# Fitting a minibinder to an ImpA family protein

A tryptophan, the largest of the amino acids, sits in a loop beside a leucine-rich helical surface. This is the site on our target, a type VI secretion system ImpA family N-terminal domain-containing protein from Gammaproteobacteria. Nothing here was measured: all structures and binding effects are model predictions.

Target: MAGNTERLLKTGGDPRALADFTALRGELNKLAHPARPDVDWVRVEQLCLALFRQNGVELQTAVDFTLARTHTVGLAGLCEGLELLAGLVCHQWRGLWPPQTHARVALLASV

Starting binder: MSEAERAELRSLLESIARKFKRRGVDPFDDTYFEYFIRFIERSKDEKRLDRVLRKLEEIRDAL

Computed backbone of the complex, before any changes:
Amino acid sequence: MAGNTERLLKTGGDPRALADFTALRGELNKLAHPARPDVDWVRVEQLCLALFRQNGVELQTAVDFTLARTHTVGLAGLCEGLELLAGLVCHQWRGLWPPQTHARVALLASV
Amino acid sequence: MSEAERAELRSLLESIARKFKRRGVDPFDDTYFEYFIRFIERSKDEKRLDRVLRKLEEIRDAL
Repeated sequence: MAGNTERLLKTGGDPRALADFTALRGELNKLAHPARPDVDWVRVEQLCLALFRQNGVELQTAVDFTLARTHTVGLAGLCEGLELLAGLVCHQWRGLWPPQTHARVALLASV
Repeated sequence: MSEAERAELRSLLESIARKFKRRGVDPFDDTYFEYFIRFIERSKDEKRLDRVLRKLEEIRDAL
């Protein structure tokens, strides 16, 4: 079950109110830190999977999952994550949070 | 992998990031690309490397 993430994934909405998203951002902020603190990639992967269940799939978490899966599984993990991203971009983009809200919202408000 | 292939890979990743930014989103941190490139460069699995590159091109072209 854990090795086949596509079967658990539906697109979702804005994850920013979820505590797991805050924790995910906190762990990944280490990547930009000049001291290069260790990232707990297993925890990052687990947070992403939990967010997929709680919120559904959205773009930031899908990209973060790809990075974490690469670190936990290697190039096979990168390939799995890119397959997820390709599916989202190619086939589910219109339902994928975040929307292109600035331009589209302004256009809709003008009609 | 060759210097040309490395330059193409980086250009491909940067193009994907720019295309997301045109759509109002920026899901990649700059350091993500360096990690992806390192894993790609260290791998000897030519079949997976080809699949990875083909998926990146598919994403770029769909954006």

The binder has 63 residues in three helices. Each round changes the incumbent, the best design so far, and is judged against it.

## Helix 3 and the loop after helix 1

Round 1. Does Leu49Ile + Ile59Val tend to improve or spoil binding?

Prediction: It seems to do neither, and the starting design stays. Binder position 49 loosens its contact with the target's Leu75, while the smaller Val59 still rests on the target's Leu85 and Ala86. Modest variation among branched hydrophobic side chains appears tolerable.

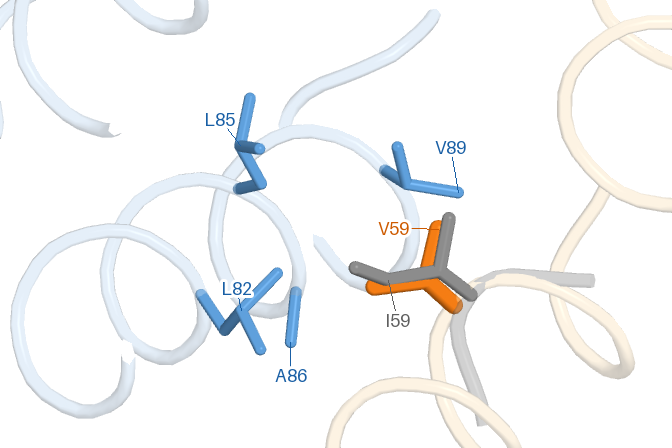
Ile59Val near the target's Leu82, Leu85, Ala86 and Val89, with the old side chain gray, the new one orange and target residues blue. The close-ups each come from a single predicted structure, whose polar contacts are dashed; the discussion ignores those that don't recur across predictions.

Round 2. How would you characterise the outcome of Arg23Leu + Pro27Lys + Arg48Tyr + Ile59His?

Prediction: Severely impaired binding. The model cannot place this variant reliably, so its contacts are unknown. In the incumbent, binder Pro27 lies against the target's Leu59, Gln60 and Val63, and binder Ile59 covers a nonpolar patch. Charged or polar replacements may suit these spots poorly, but no single change can be blamed.

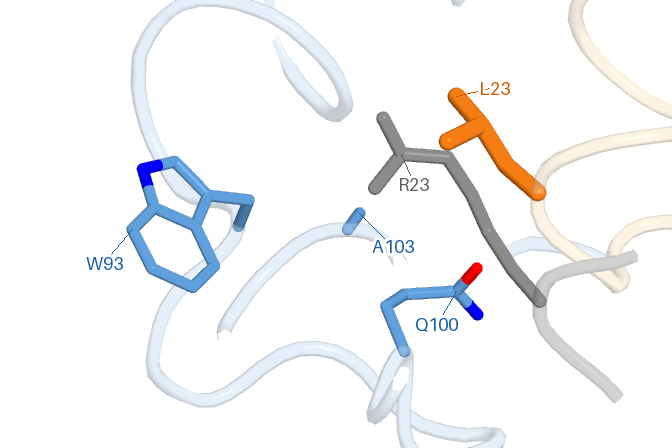
Arg23Leu with the target's Trp93, Gln100 and Ala103.

Round 3. Does Glu58Leu + Ala62Gly disrupt association with the target?

Prediction: No, association is about the same, and the incumbent stays. Both binder positions largely let go of the target's Cys90. The binder shifts, its Phe20 leaving the target's Leu59 and Trp93 for Ala86, and its Ile16 and Phe28 reaching the target's Leu82. The new packing may offset the old.

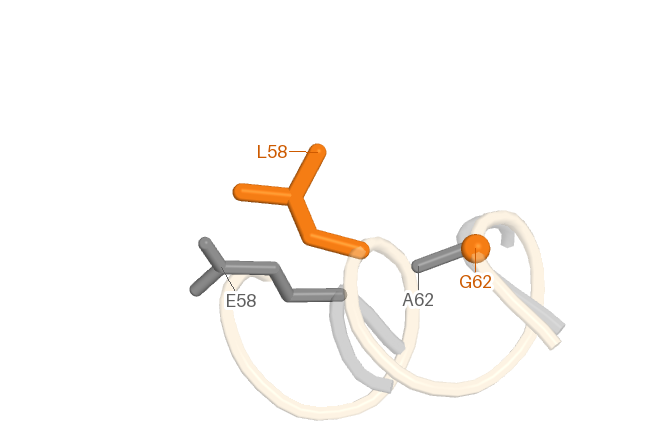
Glu58Leu and Ala62Gly, with the old binder laid onto the new pose and no target residue near enough to draw.

Round 4. For Phe28Leu + Ala62Met, in which direction does binding move?

Prediction: Downward; binding deteriorates. Binder position 28 trades the target's Val63 for Leu67. Met62 reaches the target's Val89 as well as Cys90, but binder Phe20 loses Val89. The longer side chain may displace existing packing, or the lost aromatic ring may matter more.

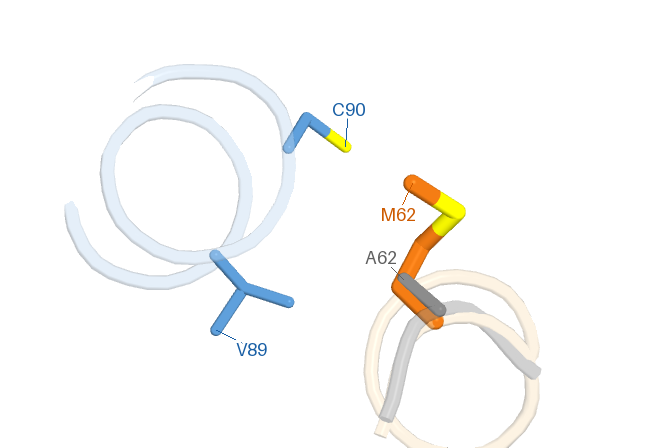
Ala62Met beside the target's Val89 and Cys90.

## The edges of the helical face

Round 5. Which way does Asp26Asn + Arg48Val shift affinity?

Prediction: Neither way; affinity is likely little changed, and the incumbent stays. Binder position 26 only grazes the target's Gln60, with or without its charge. Val48 gives up the target's Ala76 but keeps Leu75, suggesting that arginine's positive charge is dispensable here.

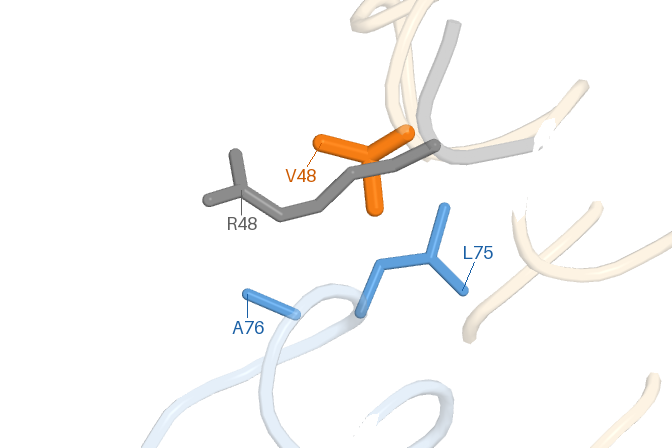
Arg48Val by the target's Leu75 and Ala76.

Round 6. Does Pro27Val + Tyr32Ser tend to help or harm binding?

Prediction: Apparently neither, so the incumbent stays. Binder Val27 lacks proline's packing and backbone hydrogen bond to the target's Gln60. Ser32 gives up tyrosine's packing on the target's Leu31, Val63 and Leu67 and its hydrogen bond to Asp64. New interactions may compensate: binder Asp26 forms a salt bridge with the target's Arg25, and binder Tyr35 hydrogen-bonds to the target's His71.

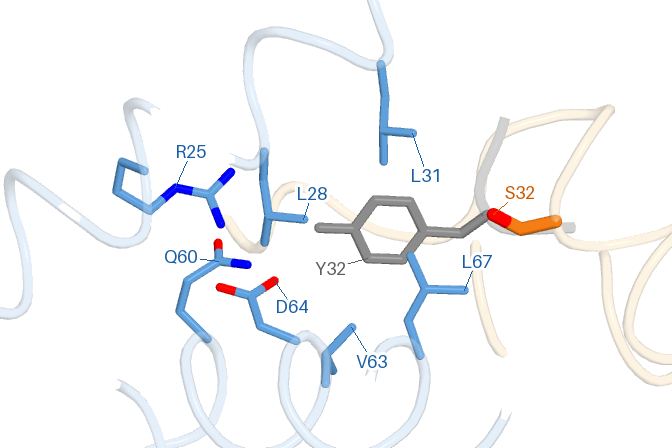
Tyr32Ser among target residues including Leu31, Val63, Asp64 and Leu67.

## Around the target's Trp93

Round 7. What is the binding outcome of Ile59Leu + Leu63Ile?

Prediction: Impaired binding. Binder Leu59 adds the target's Val89 to its contacts, but binder Ile63 keeps only Val89 and loses Trp93. Isoleucine branches closer to the backbone than leucine, which may leave it short of the ring. That is a plausible cost, though the two changes are not separated.

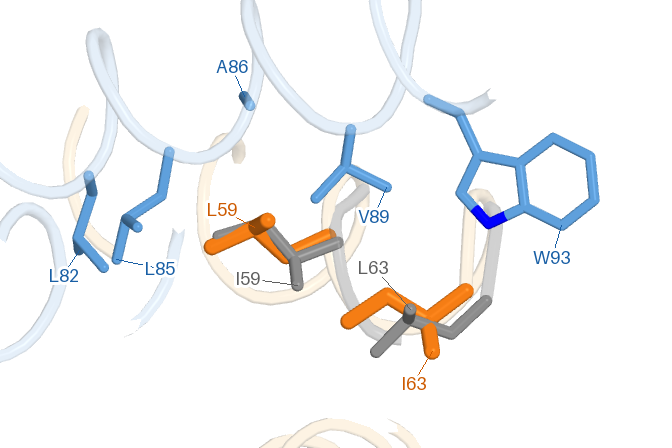
Ile59Leu and Leu63Ile near the target's Leu85, Ala86, Val89 and Trp93.

Round 8. Is association disrupted by Arg23Ile + Ala62Ser?

Prediction: Yes, it is weakened. Binder Arg23 lies against the target's Trp93 and Gln100, whereas the shorter isoleucine reaches only Gln100. Binder Phe20 also loses the target's Trp93 and Val89. Ser62 gains contact with Val89 and a backbone hydrogen bond to the target's Gln100, apparently too little to make up the difference.

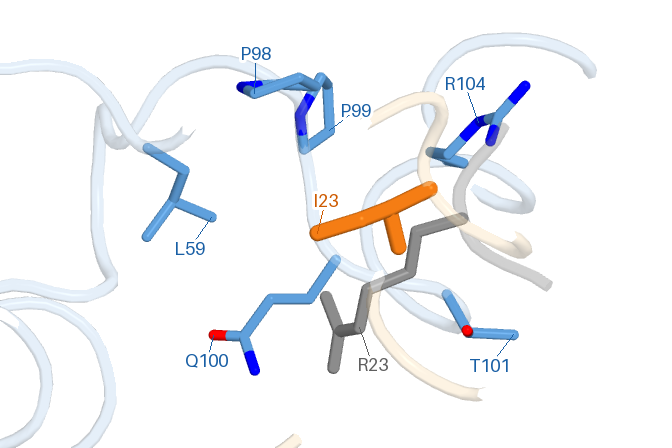
Arg23Ile near the target's Pro98, Gln100 and Thr101, with the old binder laid onto the new pose.

Round 9. In which direction does binding go with Val25Leu + Lys55Leu?

Prediction: Upward; binding improves, and this becomes the incumbent. Binder Leu25 keeps valine's contacts with the target's Leu59 and Pro98 and extends to Trp93. Binder Leu55 meets the target's Leu82 and Glu83, as lysine did, but offers Leu82 a wholly nonpolar partner. Either change could help by burying hydrophobic surface.

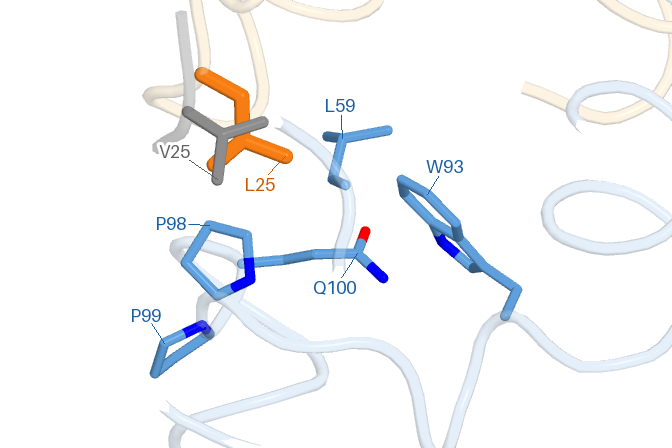
Val25Leu with the target's Leu59, Trp93, Pro98 and Gln100.

Round 10. Where does Phe20Leu + Leu25Phe + Leu55Ile + Ala62Leu send affinity?

Prediction: Downward; affinity likely drops sharply. Binder positions 20 and 25 both lose the target's Trp93, and Phe25 also loses Pro98. Ile55 keeps its partners and Leu62 adds the target's Val89, but binder Val52 and Ile59 lose the target's Leu82 and Leu85, respectively. All the replacements are hydrophobic, so shape is the likely problem.

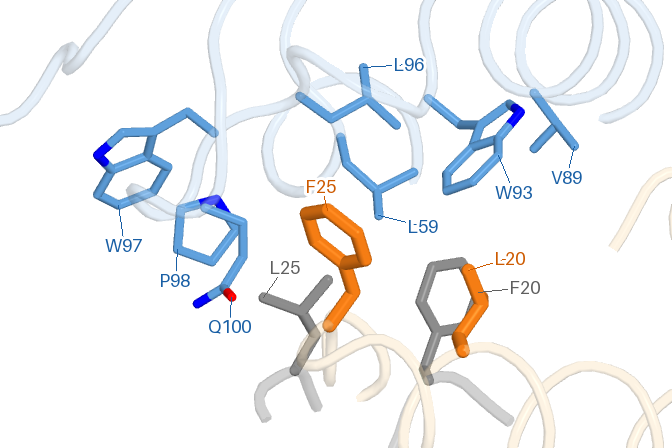
Phe20Leu and Leu25Phe near the target's Leu59, Val89, Trp93 and Pro98.

## Helix 2 and its flanks

Round 11. Does Pro27Val + Arg48Asp tend to improve or spoil binding?

Prediction: It tends to spoil it badly. Binder Val27 still packs on the target's Leu59 and Val63 but loses the backbone hydrogen bond to Gln60. Asp48 keeps the target's Leu75 and loses Ala76 and Cys79. Since valine was tolerated at each position in earlier pairs, suspicion falls on a short, negatively charged side chain against a nonpolar patch.

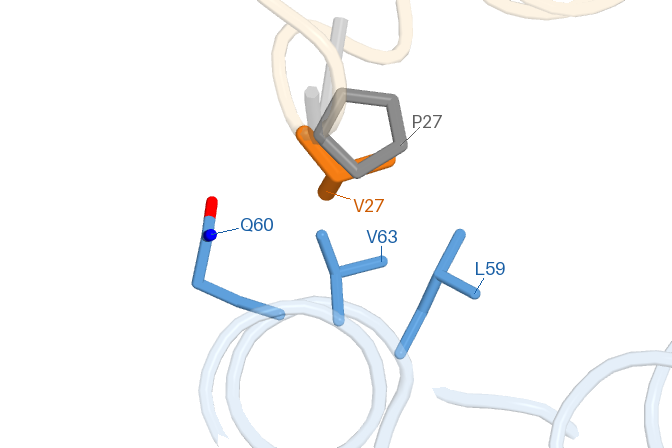
Pro27Val with the target's Leu59, Gln60 and Val63.

Round 12. How would you describe binding after Leu9Ile + Asp26Asn + Pro27Val + Phe36Ser?

Prediction: Improved binding, making this the incumbent. Binder Phe36 lay on the target's Thr66, Leu67 and Leu78; serine instead sits by Thr70 and His71, hydrogen-bonding to the histidine. Binder Phe33 moves onto the target's Val63, Thr66 and Leu67, so the small serine may let another ring take over the packing.

Binder Val27 retains the backbone hydrogen bond to the target's Gln60 this time, Asn26 only brushes that residue, and Ile9 makes no lasting target contact. The gain belongs to the set as a whole.

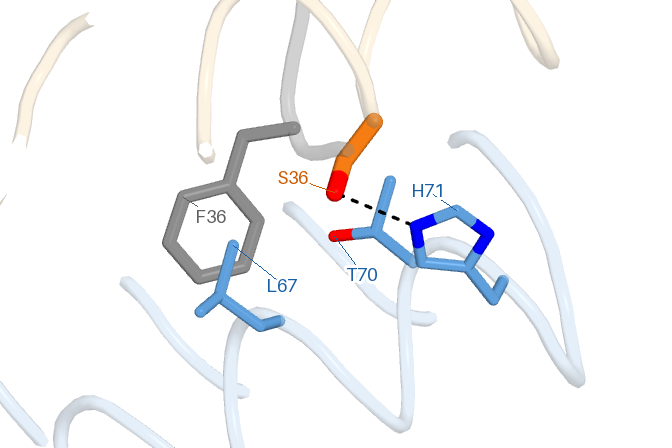
Phe36Ser by the target's Leu67, Thr70 and His71, with the old binder laid onto the new pose.

Round 13. Does Tyr35His + Val52Ala disrupt association?

Prediction: No, it is essentially unaffected, and the incumbent stays. Binder His35 leaves the target's His71, and Ala52 only skims the target's Leu78, Cys79 and Leu82, where valine packed. Binder Val27 gains the target's Pro98, but the contacts do not really explain why the losses cost so little.

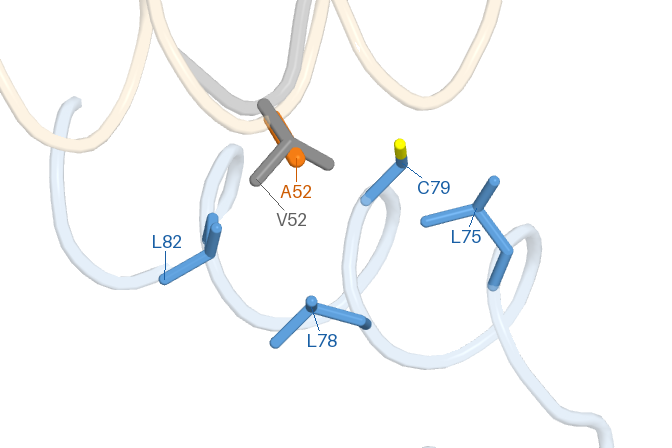
Val52Ala facing the target's Leu75, Leu78, Cys79 and Leu82.

Round 14. Which direction does binding take with Phe33Met + Ser36Val + Arg51Lys + Glu58Asn?

Prediction: Downward; binding deteriorates greatly. Binder Met33 fails to hold the patch its ring covered, and Val36, lacking a hydroxyl, leaves the target's His71 for Leu78. Binder Lys51 preserves the salt bridge to the target's Glu83, and position 58 remains marginal. The changes on helix 2 are therefore the likelier causes.

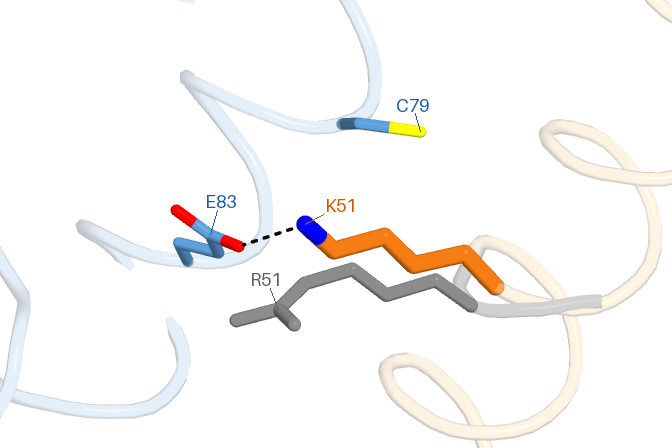
Arg51Lys with the target's Cys79 and Glu83.

## Across the site to the target's Cys90

Round 15. Which way does Phe20Leu + Val27Glu + Ile40Tyr + Ile59His move affinity?

Prediction: Downward; affinity likely falls a long way. No trustworthy complex emerges, so new contacts cannot be read. The changes remove a ring beside the target's Trp93, put a charge by its Leu59, and add bulk or polarity against its Leu75, Leu78 and Leu85. Ile59His also appears in round 2, which makes it suspect without isolating it.

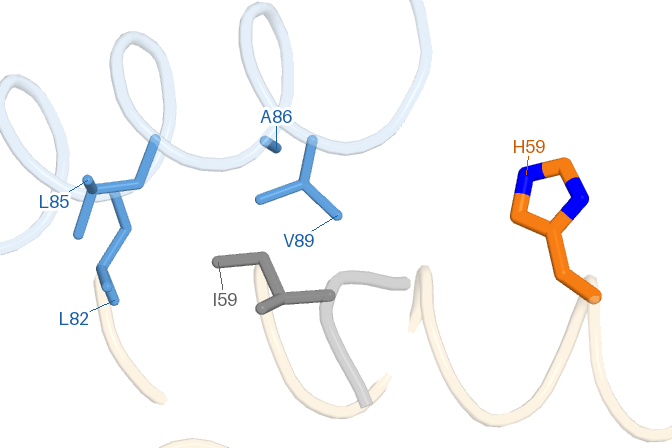
Ile59His near the target's Leu82, Leu85, Ala86 and Val89, with the variant laid onto the earlier design's pose.

Round 16. Does Glu58Lys + Ala62Gly tend to strengthen or spoil binding?

Prediction: It tends to spoil it severely. Binder Lys58 settles on the target's Cys90 as Gly62 leaves it. Farther away, binder Leu25 loses the target's Trp93, and binder Arg23 and Val27 lose hydrogen bonds to the target's Gln100 and Gln60, though Arg23 finds new backbone partners. Glycine was tolerated in round 3, so the lysine or the altered incumbent may account for the difference.

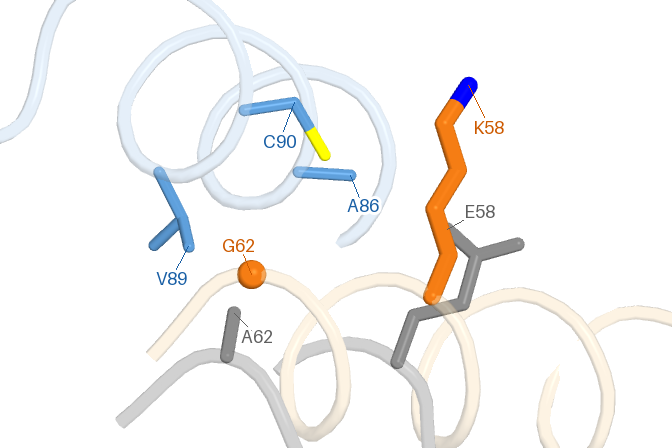
Glu58Lys and Ala62Gly near the target's Ala86, Val89 and Cys90.

## What the target wants

The best design comes from round 12 and carries Leu9Ile + Val25Leu + Asp26Asn + Pro27Val + Phe36Ser + Lys55Leu. It is predicted to bind far better than the start, with a confidently modelled interface.

Final binder: MSEAERAEIRSLLESIARKFKRRGLNVFDDTYFEYSIRFIERSKDEKRLDRVLRLLEEIRDAL

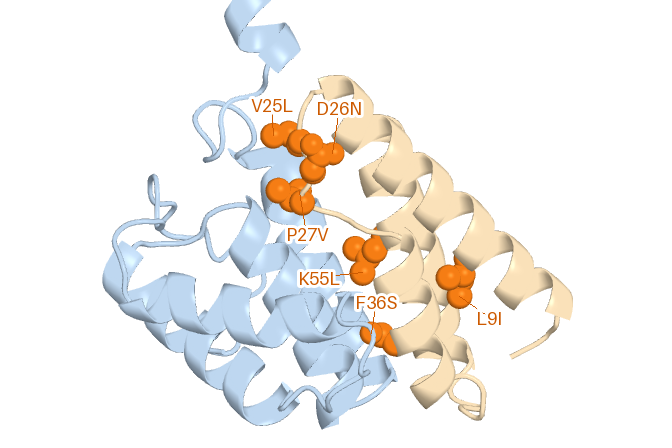
The final complex, with the target pale blue, the binder pale orange and side chains that differ from the start as orange spheres.

The predictions favor close packing around the target's Trp93, supplied by binder Phe20, Leu25 and Leu63, with the long Arg23 hydrogen-bonding to the target's Gln100. On helix 2, they favor an aromatic ring at position 33 over the target's Val63, Thr66 and Leu67, together with a small hydrogen-bonding residue at 36 facing its His71.

Along the target's Leu75, Leu78, Leu82 and Leu85, they favor aliphatic side chains at binder positions 40, 52, 55 and 59, with some latitude for smaller ones at 52 and 59. A positive residue at 51 pairs with the target's Glu83, and alanine remains the safest choice at 62.

The predictions argue against aspartate at binder position 48, histidine at 59, charges at 27, lysine at 58 and bulk at 62, although each was tried only alongside other changes. Around the target's Trp93, avoid assuming that one hydrophobic side chain can stand in for another.